Side-chain replacements in a minibinder against shikimate kinase

The target was shikimate kinase from an Acidobacteriota bacterium.

Target sequence: MERPRRMSRTLNAEEKPTPESPLPPRIFLVGFMGSGKTTIGRLLARRLGRPFIDLDERIVERTGQSISQIFAERGEAAFRKLETELINEVIGEPEAVISLGGGAFVSEANRRVIQANGVSIWLDCPFDIIVERLRGTGDRPLNTSPERLRRLLESRLSSYAQADLRIDAGRSHPLELVEKIIERLRHRSARQPSSA

Starting binder sequence: GREERERRGLREFRSFVRTILNYYIRKDGEARSRGGAATREVRRIFLRYIRAFYREYSEKFSANPALVARFRRIAEEAIAAYDRATA

Predicted complex (target, then binder):
Amino acid sequence: MERPRRMSRTLNAEEKPTPESPLPPRIFLVGFMGSGKTTIGRLLARRLGRPFIDLDERIVERTGQSISQIFAERGEAAFRKLETELINEVIGEPEAVISLGGGAFVSEANRRVIQANGVSIWLDCPFDIIVERLRGTGDRPLNTSPERLRRLLESRLSSYAQADLRIDAGRSHPLELVEKIIERLRHRSARQPSSA
Amino acid sequence: GREERERRGLREFRSFVRTILNYYIRKDGEARSRGGAATREVRRIFLRYIRAFYREYSEKFSANPALVARFRRIAEEAIAAYDRATA
């Protein structure tokens, strides 16, 4: 019988709780498709020991349909309604990192709910890097040109700019971005210790 | 299909582990001037990531025990490599 190696015990050991500086309980990641919200959000959640919620994945789980199927069969208005419903649900989480779909923060009603219930962070990624990432993943929208994507991004910038924090998400290492986010959140809390 | 998702999962897991390993070895080097408490904290965070991703991928692909065993080996090798590099 093979004995467990010492490294196996290290891998499986429970992490001892460590006191954390107070950070906002709910952290919302905002930004265009391809800006890294899911990757950064998953890493940030792991770093903080919090649940990670991808709103688009939650919509898929609820409906049993892909985002494309929902748009094709039910229309954009139905998708945006589901999006708003789920935003109103996730603000009930005691602690979470939440990745929003690229259009969710465009709604003023959604922005108000998010801003009242957590800290929003715009992952500001240059368009050329977004296009590169979308091409590299093989998930490029079939009928969407780079020019149409650029116009869509541009139409959303004024909404994203209303987030509580902006992080330059272009060429930085993902783990550096996570630490930068945490530093910015701690600095914000230190200047406003009575707000969440 | 299933086989393609499993190959993608393995590639992703290797990539995350390599990225985390290389980054935190560098952070350990930066932390040495601040003392043993700082380097212990760096190792704690490194292990938090490795454990979290190992658990995530092992659950996601739990129907394939051979693939889960590969995730375990990759994670174990990364921990060993970290400890060698930061000794």
């Amino acid at each position: 019988m093979e004995r467990p190696r010492r490294m196996s015990r290290t891998l499986n050991a429970e992490e001892k709780p460590t006191p954390e500086s107070p950070l906002p309980p709910r952290i919302f990641l905002v930004g265009f498709m391809g800006s890294g919200k899911t990757t950064i959000g998953r890493l940030l959640a792991r770093r903080l020991g919090r649940p990670f919620i991808d709103l688009d994945e939650r919509i898929v789980e609820r409906t049993g349909q892909s985002i494309s199927q929902i748009f094709a069969e039910r229309g954009e208005a139905a998708f945006r309604k589901l999006e708003t419903e789920l935003i109103n649900e996730v603000i009930g989480e005691p602690e979470a990192v939440i990745s929003l779909g690229g259009g969710a923060f465009v709604s003023e009603a959604n922005r108000r709910v998010i801003q009242a219930n957590g800290v929003s962070i715009w992952l500001d990624c240059p368009f050329d890097i977004i296009v590169e990432r979308l091409r590299g993943t093989g998930d490029r929208p079939l009928n969407t040109s780079p020019e149409r994507l650029r116009r869509l991004l541009e139409s959303r910038l004024s909404s994203y700019a209303q987030a509580d924090l902006r992080i330059d998400a272009g060429r930085s290492h993902p783990l550096e971005l996570v630490e930068k986010i945490i530093e910015r959140l701690r600095h914000r809390s230190a200047r406003q210790p009575s707000s969440a | 299909g299933r086989e393609e998702r499993e190959r993608r999962g393995l590639r992703e897991f290797r990539s995350f582990v390599r990225t985390i390993l290389n980054y935190y070895i560098r952070k350990d080097g930066e932390a040495r001037s601040r003392g043993g408490a700082a380097t212990r904290e760096v190792r704690r965070i490194f292990l938090r990531y490795i454990r979290a991703f190992y658990r995530e991928y092992s659950e996601k692909f739990s129907a394939n025990p051979a693939l889960v065993a590969r995730f375990r080996r990759i994670a174990e090798e990364a921990i060993a490599a970290y400890d060698r590099a930061t000794a």

All structures and changes in binding described here were predicted by computation, not measured.

Step 1 made three replacements in the binder, Y to I at position 24, R to L at position 48 and A to M at position 80, which were predicted to render it less potent than the starting design. In helix 1, I24 lost the tyrosine's contact with target L175, although binder I20 now reached that residue. In helix 2, L48 still lay against target R47 but gave up a hydrogen bond to its backbone and a salt bridge to target E15. Binder Y49 also lost contact with target R46, while M80 settled against target M7. The losses may have outweighed the gains, but no single replacement could be blamed. The starting design remained the running best.

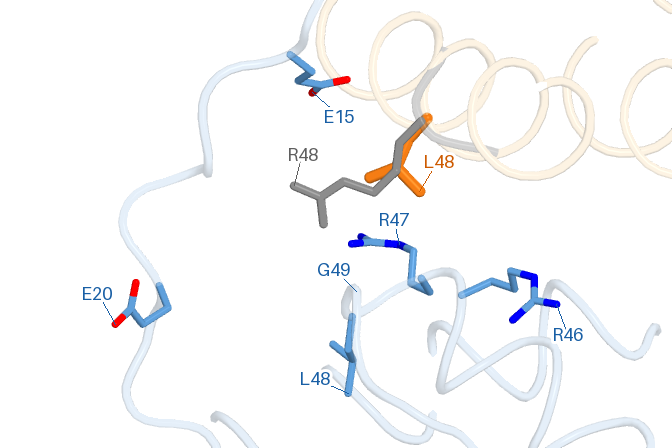
R to L at position 48 near target E15, R46 and R47, with the old side chain gray, the new one orange and target residues blue. These views use one predicted model apiece and draw its polar contacts as dashes; the text counts only contacts that most of the models share.

In step 2, the predicted effect of L to H at position 47 and Y to Q at position 49 was strongly negative. Both sat in helix 2, where binder L47 had rested on target T10 and Y49 had spanned target L43, R46, R47 and L175. The variant could not be placed reliably on the target and was dropped. The more polar side chains probably removed useful packing surface at one or both sites.

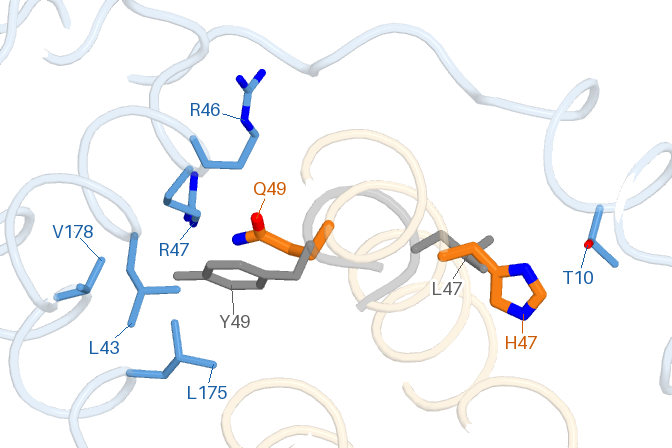
Y to Q at position 49 and L to H at position 47, with target T10, L43, R46, R47 and L175.

Step 3 combined R to F at position 44, Y to H at position 49 and I to V at position 79, and was expected to bind far worse than the running best. Binder R44 had formed a salt bridge with target E15, and I79, in helix 3, had covered target M7, T10 and L11. No dependable binding arrangement emerged, and the set was discarded. As in step 2, losing the broad ring of Y49 was a plausible cause, though it was not isolated.

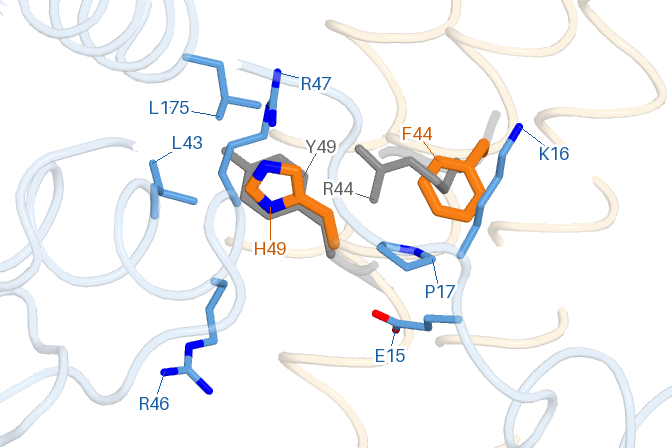
Y to H at position 49 and R to F at position 44, with target E15, L43, R46, R47 and L175.

Upon replacement of R by E at position 26 in step 4, the modelled complex formed about as readily. The arginine, in helix 1, had paired with target E176, whereas the glutamate found no lasting partner. That salt bridge therefore seemed dispensable, as surface ion pairs often are when water competes for both charges. The running best kept R26.

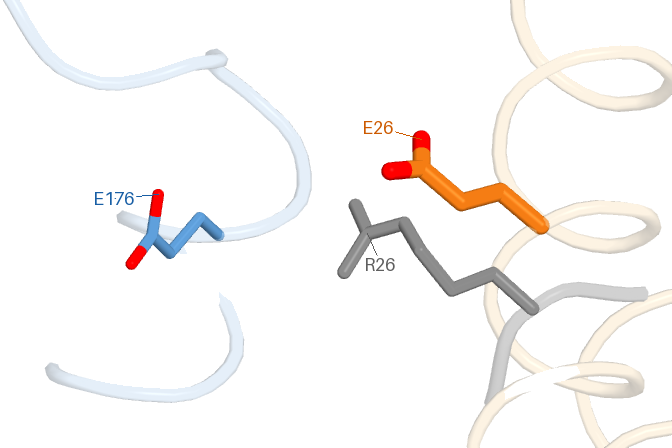
R to E at position 26, beside target E176.

Step 5, Y to K at position 23, was predicted to leave the binder far less potent. From helix 1, the tyrosine had lain across target H173, L175 and E176; with lysine, the binder's placement became uncertain. Because this replacement came alone, it showed that the position mattered, probably because a flexible, charged chain could not substitute for a flat aromatic face. Y23 was retained.

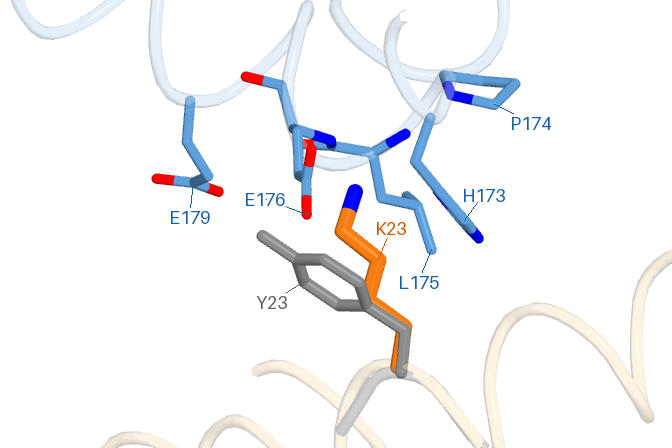
Y to K at position 23, overlaid on the earlier design's pose, with target H173, L175 and E176.

In step 6, N to L at position 22 and F to M at position 53 had a positive effect on computed binding. Position 22, in helix 1, had no consistent contact with the target before or after. In helix 2, F53 had touched target R42, L43 and R46, while M53 kept only R46, so the contacts did not explain the gain. Leucine may have favored the helix more than asparagine, or flexible methionine may have fitted more easily. Both replacements entered the running best.

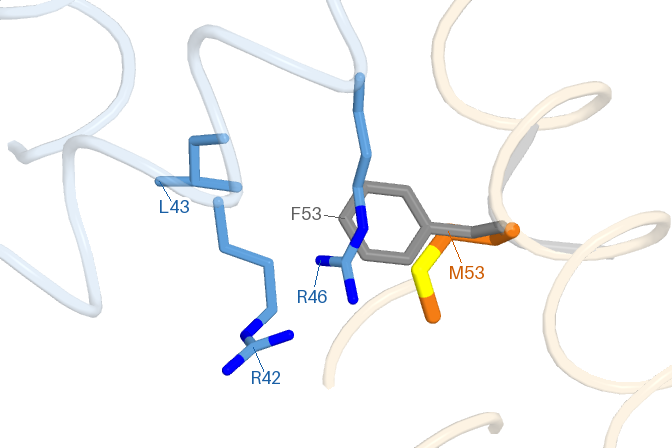
F to M at position 53, with target R42, L43 and R46.

Step 7, with R to N at position 44, I to L at position 50 and E to T at position 76, was predicted to bind about as well as the running best. N44 removed a positive charge near target R47 but made no stable contact itself. Position 50 only grazed target L11 with either side chain. In helix 3, T76 exchanged marginal contacts with target S8 and L11 for packing against M7. These changes either mattered little or cancelled out, and none was kept.

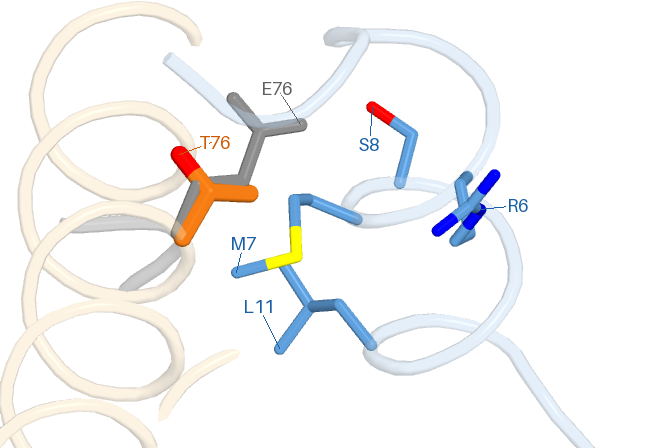
E to T at position 76, with target M7, S8 and L11.

With Y to V at position 23 and R to Q at position 43 in step 8, the complex was expected to form far less readily. Binder R43 had merely brushed target T10, whereas Y23 had covered target H173, L175 and E176 and, in the running best, also hydrogen bonded to the E176 backbone. The variant had no convincing placement and was set aside. Valine offered neither ring nor hydroxyl, and step 5 made position 23 the likelier cause.

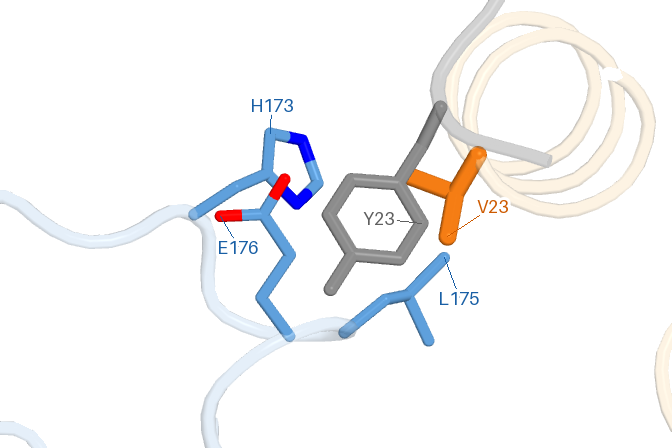
Y to V at position 23, with target H173, L175 and E176.

Step 9, A to R at position 80, left the binder about equally potent in the prediction. The alanine, in helix 3, had not engaged the target, and the longer arginine reached target M7. An added contact thus brought no clear benefit by itself, and the running best was unchanged.

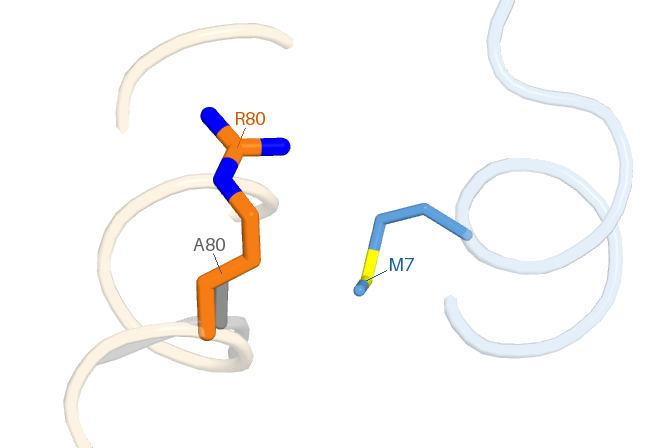
A to R at position 80, beside target M7.

In step 10, the computed effect of M to Y at position 53 and I to V at position 79 was negative. Y53 kept the packing against target R46 and added a hydrogen bond to it. V79, however, met only target M7, where I79 had been resting on target T10 and L11. Shortening that hydrophobic side chain may have cost more than the hydrogen bond returned, although restoring an aromatic ring at position 53 could also have hurt. Neither replacement was adopted.

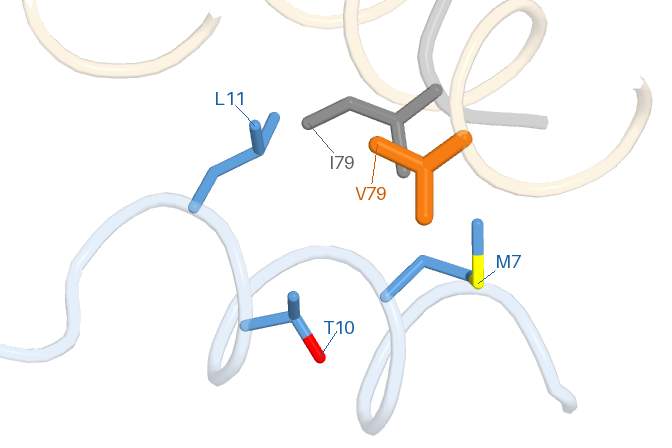
I to V at position 79, with target M7, T10 and L11.

Step 11, E to L at position 56, was modelled as binding far worse than the running best. The glutamate, in helix 2, had formed a salt bridge with target R46, which leucine could not do, and the variant lacked a well-defined position on the target. Unlike the ion pair in step 4, this one appeared important, perhaps because it held an arginine against which other binder residues also packed. E56 stayed.

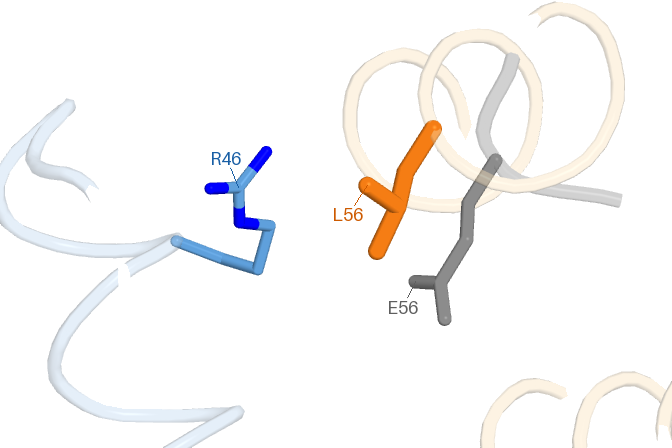
E to L at position 56, beside target R46.

After step 12 introduced F to Y at position 16, Y to I at position 23 and E to R at position 56, the predicted complex formed far less readily. Binder F16, in helix 1, had only skimmed target R46. The other two replacements removed the ring lying on target H173, L175 and E176 and reversed the charge facing target R46. No reliable arrangement was found, and since each of those two positions had proved sensitive alone, either might have been responsible. The variant was dropped.

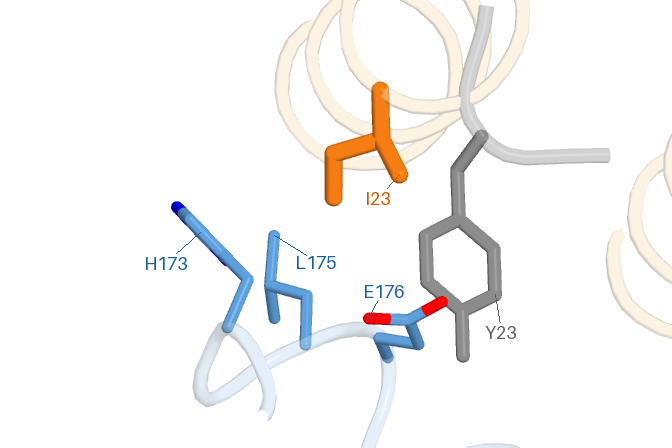
Y to I at position 23, with target H173, L175 and E176.

Step 13 made L to F at position 47, R to I at position 51 and M to E at position 53, which together were expected to make the binder less potent. F47 preserved the contact with target T10, and E53 stayed against target R46 while gaining a salt bridge to it. I51 touched target T10 but could not supply the arginine's hydrogen bond to its backbone. Losing that bond was one possible explanation, though the three effects could not be separated. None was carried forward.

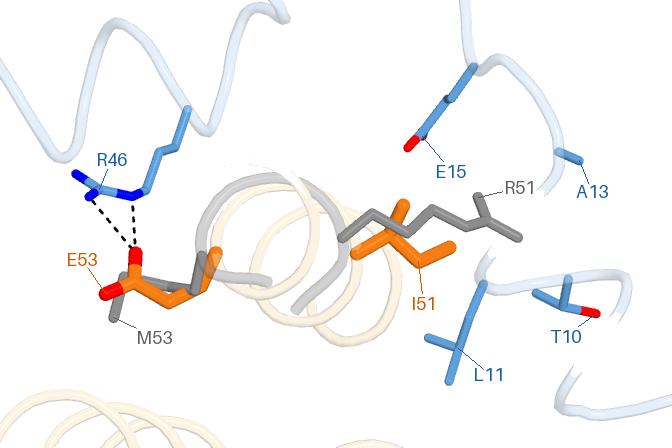
R to I at position 51 and M to E at position 53, with target T10, L11 and R46.

In step 14, F to L at position 16, Y to D at position 23 and Y to K at position 49 had a strongly negative effect on predicted binding. Binder F16 had made little contact, but both tyrosines had leaned on target L175 and the residues around it. Charged side chains presumably suited this partly hydrophobic surface poorly. The variant's binding mode was unresolved, and the running best stood.

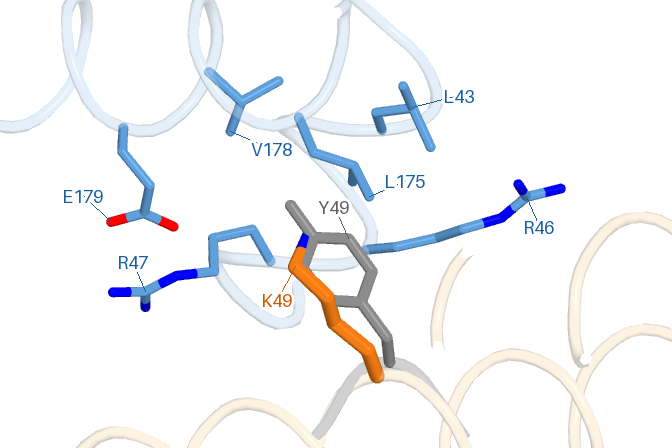
Y to K at position 49, overlaid on the earlier design's pose, with target L43, R46, R47 and L175.

Step 15 combined I to V at position 20, E to K at position 30 and A to R at position 80, and was predicted to bind better than the running best. In helix 1, V20 kept only a trace of the isoleucine's contact with target L175, and position 30 had no regular target partner in either form. R80 again reached target M7, but that replacement had been neutral alone in step 9. The gain therefore seemed to need at least one of the helix 1 changes, for reasons the contacts did not reveal. All three joined the running best.

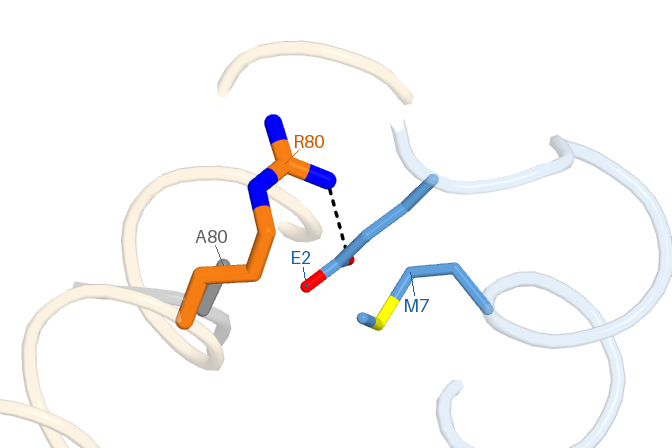
A to R at position 80, with target E2 and M7.

Upon replacement of R by I at position 48 in step 16, the modelled complex formed more readily. The arginine had made a salt bridge with target E15 and a hydrogen bond to the backbone of target R47, but it had also put a positive charge close to that arginine. I48 kept only the packing against R47, and binder Y24 lost a hydrogen bond to target E179. Relief of charge repulsion may have outweighed the lost polar bonds. This also suggested that the decline in step 1 came from the accompanying replacements or from leucine's different shape. I48 became part of the running best.

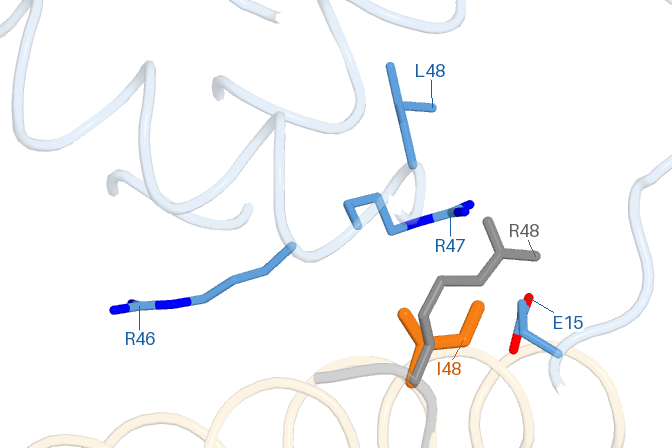
R to I at position 48, with target E15, R46 and R47.

Step 17, I to Y at position 48, was predicted to render the binder far less potent. The tyrosine still lay against target R47 and also reached target E15, so lost contacts did not account for the result. The site may have preferred a compact side chain to a large, rigid ring, even though both were uncharged. I48 was retained.

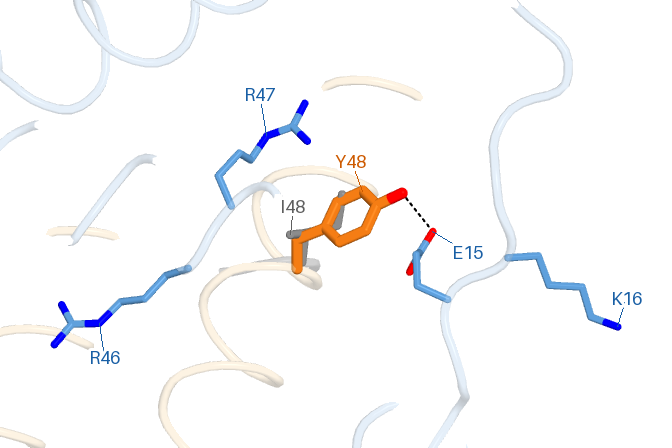
I to Y at position 48, with target E15, K16, R46 and R47.

The best design overall came from step 16 and was predicted to bind far better than the start, with a confidently modelled interface. It carried I to V at position 20, N to L at position 22, E to K at position 30, R to I at position 48, F to M at position 53 and A to R at position 80.

Final binder sequence: GREERERRGLREFRSFVRTVLLYYIRKDGKARSRGGAATREVRRIFLIYIRAMYREYSEKFSANPALVARFRRIAEEAIRAYDRATA

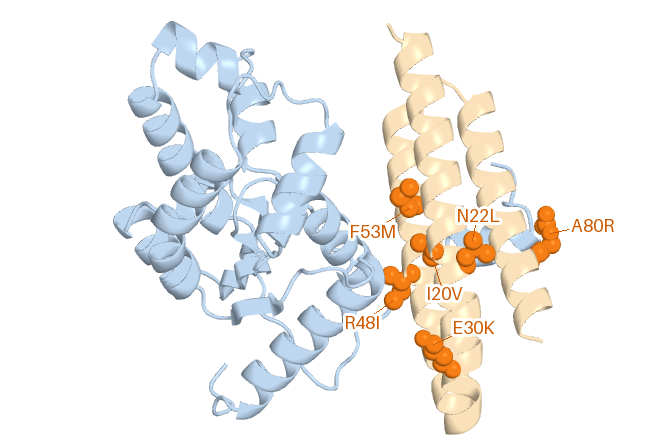
The final complex, with the target pale blue, the binder pale orange and side chains that differ from the start as orange spheres.

For this target, the predictions favored a binder with tyrosine at position 23 against target H173, L175 and E176, and glutamate at position 56 paired with target R46; single replacements supported both. They also favored tyrosine at position 49, spanning target L43, R46, R47 and L175, although it was only ever changed alongside other residues. At position 48, beside target R47, compact and uncharged isoleucine was preferred to arginine or tyrosine.

With less certainty, the predictions favored methionine at position 53 against target R46, isoleucine at position 79 over target T10 and L11, and arginine at position 51 bonded to the backbone of target T10. Binder V20, L22, K30 and R80 were supported only as members of groups, while position 26 tolerated a charge reversal. The predictions argued against smaller or charged substitutes for the tyrosines at positions 23 and 49, against removing the negative charge at position 56, and against a bulky ring at position 48.